Mutations in a minibinder against LptC

The target is the LPS export ABC transporter periplasmic protein LptC from Emticicia.

Target sequence: MRTVLLLFLFLASCTQSENKIQSKTYYDLAGLINQQISDLSAKKPLVEKTVVLAHKQERIETKDIDWNKELELFLQADLNKQSYQSGYTIDTKDKRVSYQLKAGEKLSVTQLLIEFDEKDLPKHIEATMHTNNYLYESDKKLTADLVNNQLKSYKIEGYKELFIGSRKNFSVEGKIKN

Starting minibinder sequence: NKDKEKKKIQKKITKIQKEIVKIYKEGGSDAKKQLKKNKDLKKEFKELQEDLKDFKDDPDLQEQIEGISEVMKKISE

A model of the two together, with the target as the first chain:
């Protein structure tokens, strides 16, 4: 059962984003998330984690979290990759920046939005990811909330539908205590 | 050139995806057996996984590889 959840999230396969140090066209989401991973891995806070797969829900409280693995999808939502260059329109407003995948582009991240607090620190992140091919369709929504540049909660929800099966909905939500 | 290599990898992925769909649709009740016997497909998939060692940080390609594995597992059940 846990193997299915890990496989479903695809978290283990995308750990090699560290060499993306070049001029940043878009908001540096990878930088922000890597800082959170470092801080959380050192602090090892108590987390209330709720996982829903299909109709089955599990809730645990734990300090034992591999934050690289846990937040890997947020790293994948970073737009500062060479193949993503020029793929997005940018909408900048006071305390908010959003990116929308341009028509005709075939990249997995379809939207990224960051909202900032009164000190211009990130307070809310939303991203959407979509894939459709001969074997499956998947859609993911990522959300994160921060206070004073510290992650307080995160959620990953969506579905994956193999061509030989029913749609499997999922969600993972973590609320960081202390 | 990473862009050119990614395009080649994507073509290999798409080819394998189509082959799996064909095996499933044409095999009917025999799809599991036909998949198991298809040594060319297994060789192509293994070669694809080797090609992806340089693309471990590409989430689009990694998700597609996992999708191939998941579907092959479902057909084999």
């Amino acid at each position: 059962m846990r193997t299915v959840l890990l496989l479903f999230l695809f978290l283990a396969s995308c750990t090699q984003s560290e060499n993306k140090i070049q001029s940043k066209t878009y908001y540096d989401l990878a930088g922000l998330i890597n800082q959170q991973i470092s801080d959380l891995s050192a602090k090892k806070p108590l987390v209330e984690k709720t996982v829903v797969l299909a109709h089955k829900q599990e809730r645990i409280e734990t300090k034992d979290i591999d934050w690289n693995k846990e937040l890997e999808l947020f790293l994948q939502a970073d737009l500062n990759k060479q193949s993503y260059q020029s793929g997005y329109t940018i909408d900048t407003k006071d305390k908010r920046v959003s990116y929308q995948l341009k028509a005709g582009e075939k990249l997995s991240v379809t939207q990224l939005l960051i909202e900032f607090d009164e000190k211009d620190l990130p307070k809310h992140i939303e991203a959407t990811m979509h894939t459709n091919n001969y074997l499956y369709e998947s859609d993911k929504k990522l959300t994160a909330d921060l206070v004073n540049n510290q992650l307080k909660s995160y959620k990953i929800e969506g579905y994956k539908e193999l061509f030989i099966g029913s749609r499997k909905n999922f969600s993972v939500e973590g609320k960081i205590k202390n | 050139n990473k862009d050119k290599e990614k395009k080649k990898i994507q073509k290999k992925i798409t080819k394998i995806q189509k082959e799996i769909v064909k095996i499933y649709k044409e095999g009917g009740s025999d799809a599991k057996k036909q998949l198991k016997k298809n040594k060319d497909l297994k060789k192509e998939f293994k070669e694809l996984q080797e090609d992806l060692k340089d693309f471990k940080d590409d989430p689009d390609l990694q998700e597609q590889i996992e999708g191939i594995s998941e579907v092959m597992k479902k057909i084999s059940e």

All structures and binding outcomes described here are computed, and none has been measured.

The first candidate, S69→K, shows no predicted change in affinity relative to the starting design. The position lies in the binder's fourth helix, where neither serine nor lysine makes a lasting contact with the target, so the added charge appears to have no partner. The starting design remains the baseline.

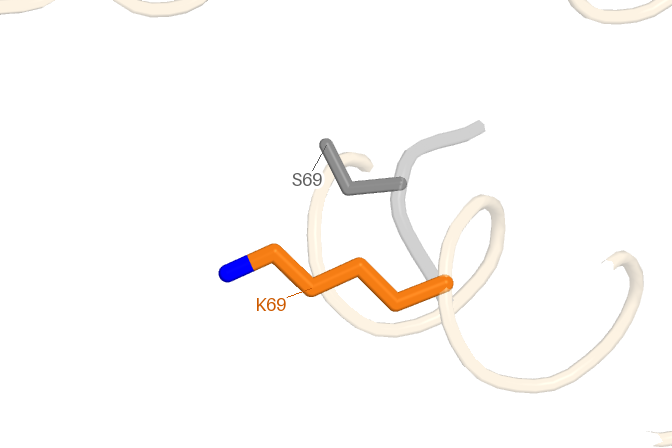
S69→K, with no target residue near enough to draw; close-ups show the old side chain in gray, the new one in orange and target residues in blue. Throughout, dashed lines are the polar contacts of just the one model drawn; some don't hold up in repeat predictions, and the text doesn't count them.

With E66→K, also in the fourth helix, the modelled association seems to improve. Neither side chain touches the target consistently, and nearby the binder's E63 loses a hydrogen bond to the target's S138. Replacing an acid with a base may ease the broader electrostatics, but the contacts do not explain the gain. This candidate becomes the baseline.

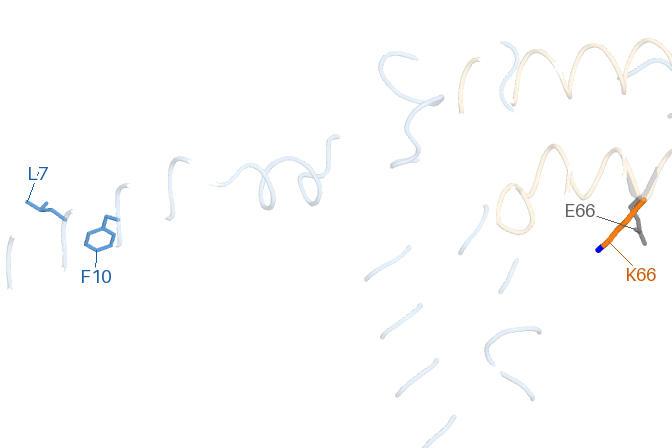
E66→K, shown with target residues L7 and F10.

The pair Q64→Y and I75→V, in the same helix, is likely a large setback for predicted binding. Tyrosine only grazes the target's N133 and Y136, as glutamine does. Valine, one carbon shorter than isoleucine, gives up most of the packing against the target's I164. Elsewhere, the binder's E63 trades a salt bridge with the target's K140 for one with K160, and the first helix gains some packing. Weaker hydrophobic contact at I164 is a plausible cause, though the two mutations cannot be separated. Neither is kept.

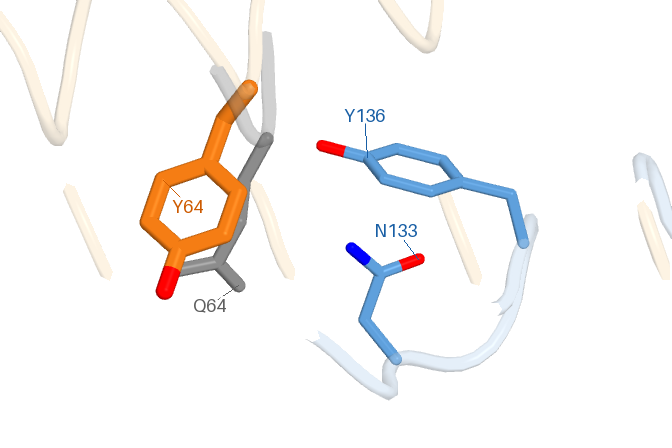
Q64→Y, shown with target residues N133 and Y136.

What K2→Y and D3→L together produce is tighter predicted binding. Both sit at the start of the binder's first helix, where the lysine has no stable contact and the aspartate merely brushes the target's Q82. Now Y2 rests against Q82, and L3 against the target's S83. An aromatic ring and a branched hydrocarbon can cover surface without the cost of stripping water from a charge, which may be why they suit this uncharged pair. The credit belongs to the mutations jointly, and both enter the baseline.

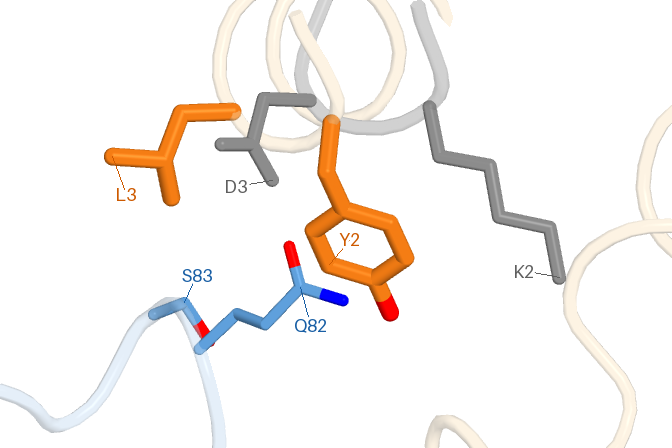
K2→Y and D3→L, shown with target residues Q82 and S83.

The candidate Y24→M, modelled against the target, shows a loss in affinity. From the far end of the first helix, tyrosine lies against both F163 and I164 in a target loop. Methionine retains only F163, and a new contact between the binder's I20 and F163 does not make up the difference. The broad ring seems to span this hydrophobic pair better than a narrow, flexible chain. Y24 stays.

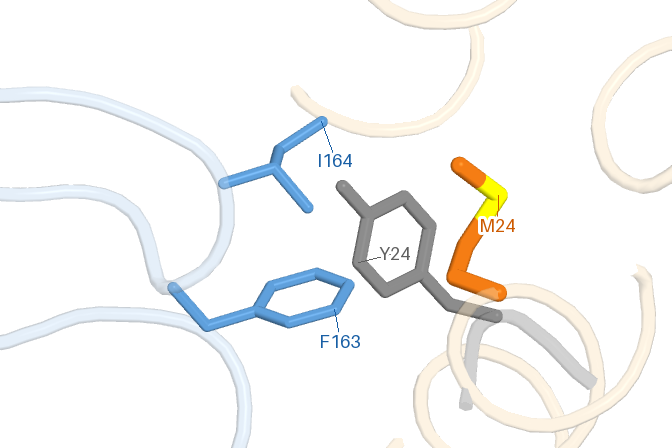
Y24→M, shown with target residues F163 and I164.

With G67→R, the predicted association seems to deteriorate sharply. This glycine in the fourth helix lightly touches the target's L135, Y136 and K160. Arginine instead hydrogen-bonds to the backbone of the target's F163 and packs against I164, with the whole binder in a different pose. The likely reading is that the original arrangement has no room for so large a side chain, and the new contacts do not repay the displacement. The baseline keeps its glycine.

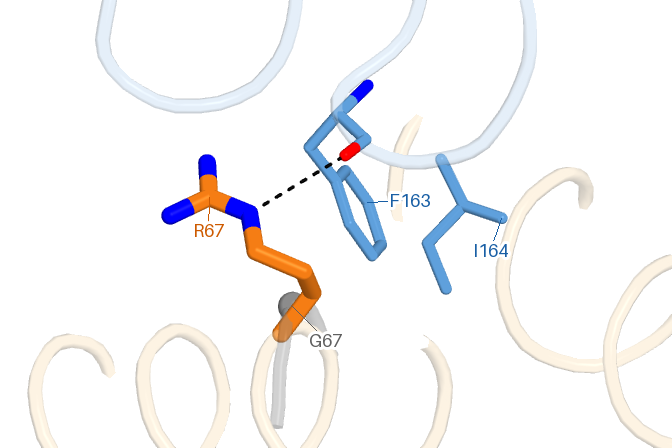
G67→R, shown with target residues F163 and I164, with the old binder laid onto the new pose.

K18→Y, in the first helix, is likely a wash in predicted affinity. Both side chains lie against the target's Y134, and the binder's Q17 picks up a contact with that ring as well. The hydrocarbon stretch of lysine apparently serves as well here as an aromatic partner. The baseline is unchanged.

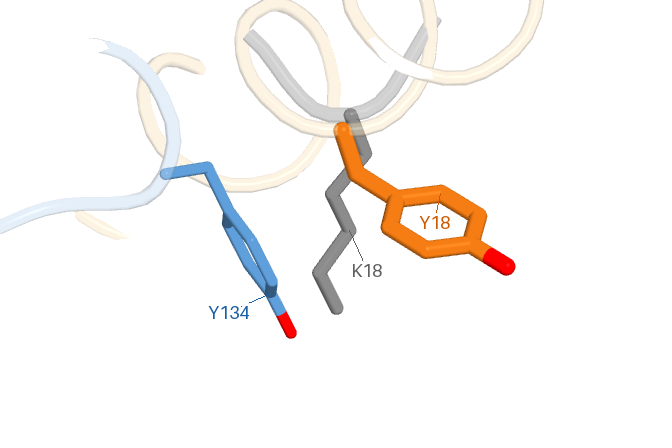
K18→Y, shown with target residue Y134.

What A31→S produces is essentially unaltered binding in the prediction. The position belongs to the binder's second helix and has no regular contact with the target in either form, so the added hydroxyl has no evident role in recognition. The mutation is not adopted.

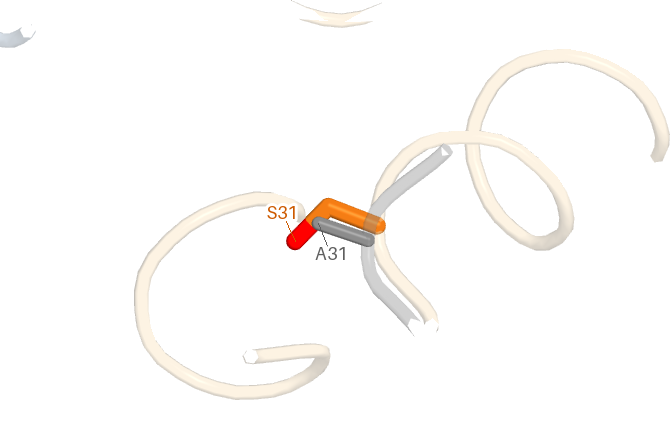
A31→S, with no target residue near enough to draw.

The candidate carrying Y2→H and Q17→L shows a large loss in computed affinity. In the baseline, these residues of the first helix meet separate sites, Y2 at the target's Q82 and Q17 at its N133 and L135. The candidate yields no reliable pose, so its contacts cannot be read. Histidine offers a smaller ring and leucine removes a polar amide, but either or both could be responsible. Both are discarded.

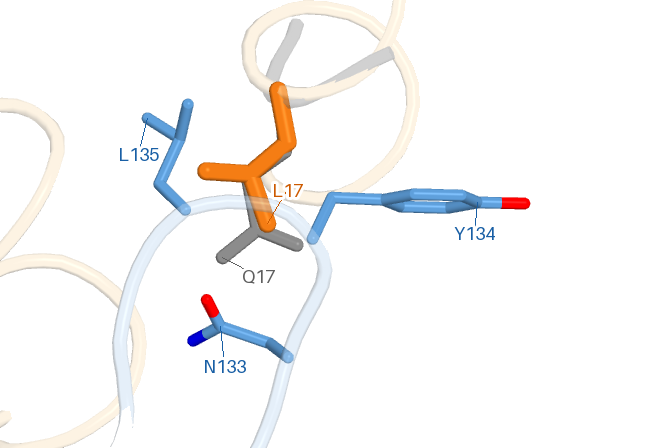
Q17→L, shown with target residues N133, Y134 and L135.

With Q17→E and K18→H, the modelled association seems to weaken. Glutamate keeps glutamine's packing against the target's N133 and L135, and adds a hydrogen bond to N133 and contact with Y134. Histidine lies against Y134 as lysine does. The contacts thus look richer and do not account for the loss. Placing a carboxylate beside hydrophobic residues may carry a desolvation cost, although the histidine cannot be ruled out. The baseline retains Q17 and K18.

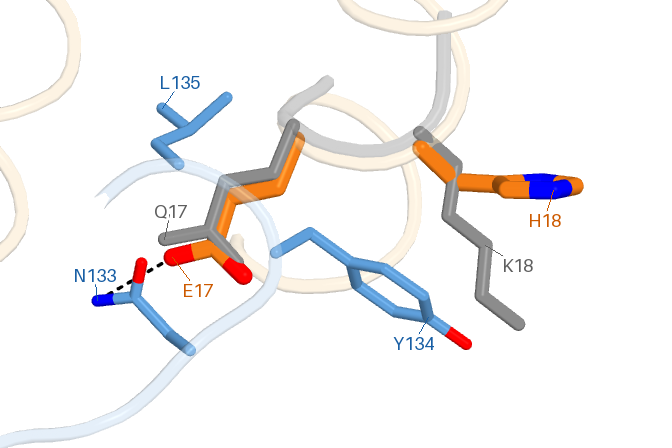
Q17→E and K18→H, shown with target residues N133, Y134 and L135.

K6→A in the first helix, combined with E70→Y in the fourth, is likely neutral for predicted binding. Alanine gives up lysine's packing and hydrogen bond with the target's S83. Tyrosine keeps glutamate's contact with the target's L162 but loses the salt bridge and packing with K160. The binder's E63, V71 and K74 also shed contacts, while its I75 gains one with the target's F163. Either the lost interactions matter little or the changes offset one another. Neither mutation is carried forward.

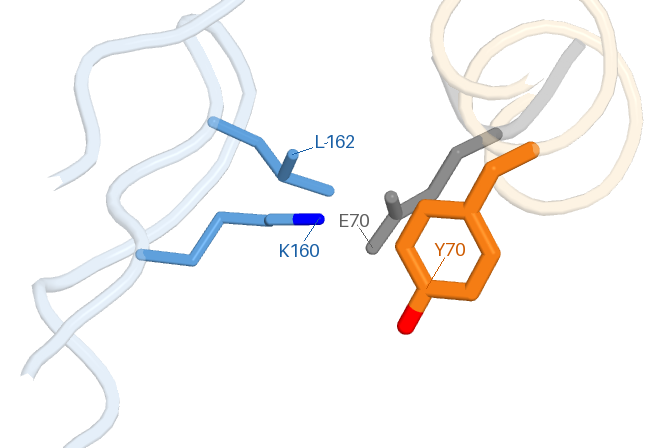
E70→Y, shown with target residues K160 and L162.

What K18→L and Y24→M produce together is weaker predicted binding. Leucine preserves the contact with the target's Y134, while methionine again holds F163 and lets go of I164. The binder's I20 gains contact with F163, and its E70 loses contact with the target's L162. Since Y24→M is unfavorable alone, it could account for this result, and there is no sign that leucine rescues it. The baseline stands.

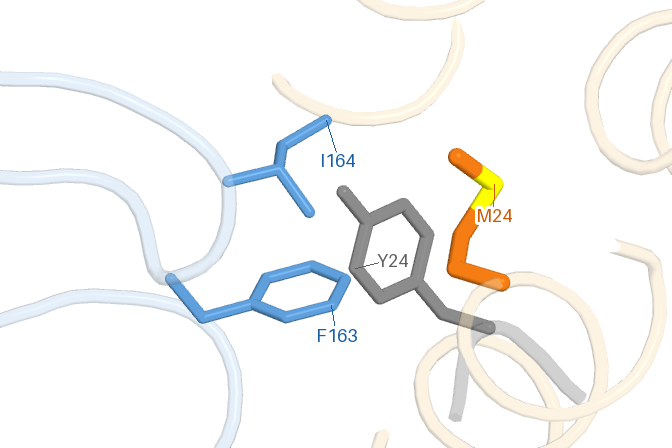
Y24→M, shown with target residues F163 and I164.

The candidate K6→R, modelled against the target, shows a gain in affinity. Arginine keeps the positive charge in the first helix and still packs against the target's S83, yet lysine's hydrogen bond to that serine disappears. The flat guanidinium group may cover the surface better, but the contacts alone give no reason for the gain. R6 joins the baseline.

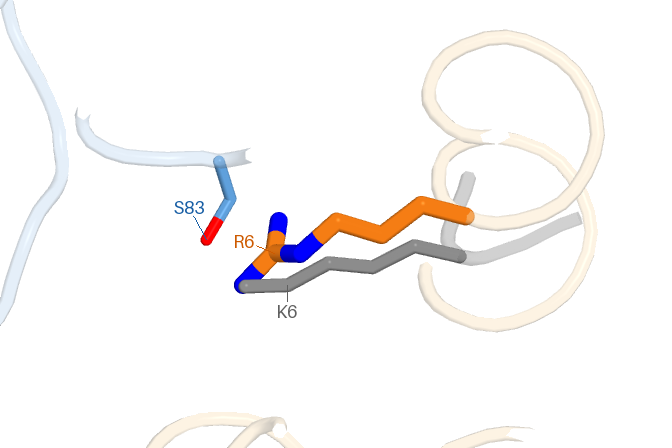
K6→R, shown with target residue S83.

With P59→D, the predicted association seems to strengthen. At the start of the fourth helix, proline rests against the target's Q76 and K81. Aspartate keeps the packing with Q76 and forms a salt bridge with K81. The gain plausibly comes from giving that lysine a partner of opposite charge, and aspartate is also generally comfortable in the first turn of a helix. This candidate becomes the baseline.

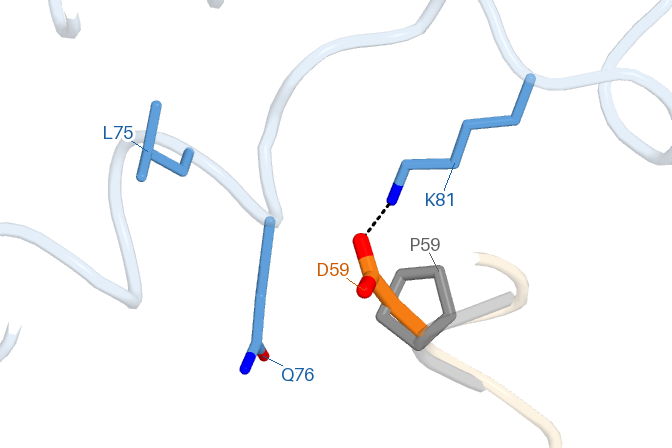
P59→D, shown with target residues L75, Q76 and K81.

R6→Y is likely to leave computed affinity about where it is. Tyrosine packs against the target's S83 as arginine does, and the binder's Y2 and D58 add packing and a hydrogen bond, respectively, to the same serine. Both side chains end in a broad, flat group, which suggests that shape may count for more than charge at this position. The baseline keeps R6.

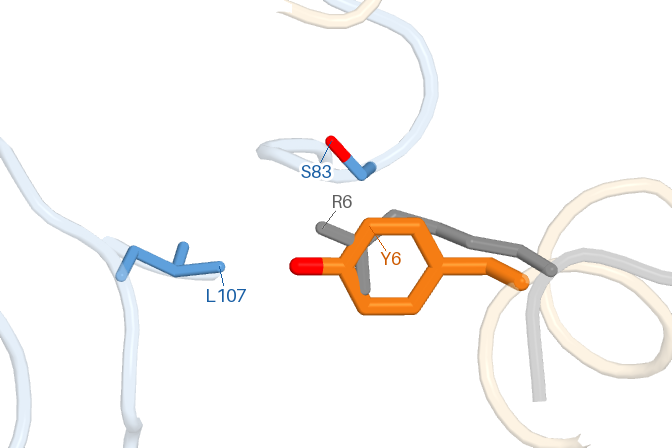
R6→Y, shown with target residues S83 and L107.

The best design overall carries K2→Y, D3→L, K6→R, P59→D and E66→K. It is predicted to bind far better than the starting design, and its interface is modelled with confidence.

Final minibinder sequence: NYLKERKKIQKKITKIQKEIVKIYKEGGSDAKKQLKKNKDLKKEFKELQEDLKDFKDDDDLQEQIKGISEVMKKISE

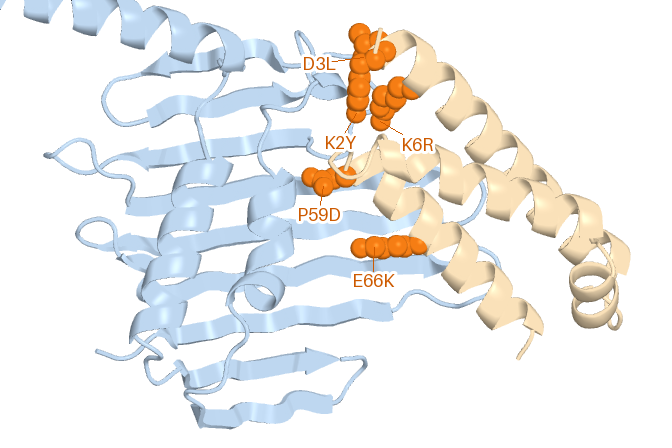
The whole final complex, with the target in pale blue, the binder in pale orange and the side chains that differ from the start as orange spheres.

Against this target, the predictions favor a binder that covers the hydrophobic residues Y134, L135, L162, F163 and I164. The binder's I20, V21, I68 and V71 supply nonpolar packing, T14, Q17, K18 and K74 lie alongside, and an aromatic ring at position 24 bridges the target's F163 and I164. Position 67 appears to need a very small residue. At the target's Q82 and S83, the favored combination is tyrosine and leucine at binder positions 2 and 3, with arginine or tyrosine at 6.

Among the polar positions, the predictions favor an acid at binder position 59, facing the target's K81, and lysine over glutamate at 66. The binder's D60 hydrogen-bonds to the target's Y84 and S108, and its E63 makes a backbone hydrogen bond with Y136. Its E70 pairs with the target's K160, though that bridge may be dispensable. Binder positions 18, 31 and 69 each tolerate the one substitution tested alone. The predictions disfavor arginine at 67 and methionine at 24, and they suggest caution in replacing Y2, Q17, Q64 or I75, which are implicated only through paired mutations.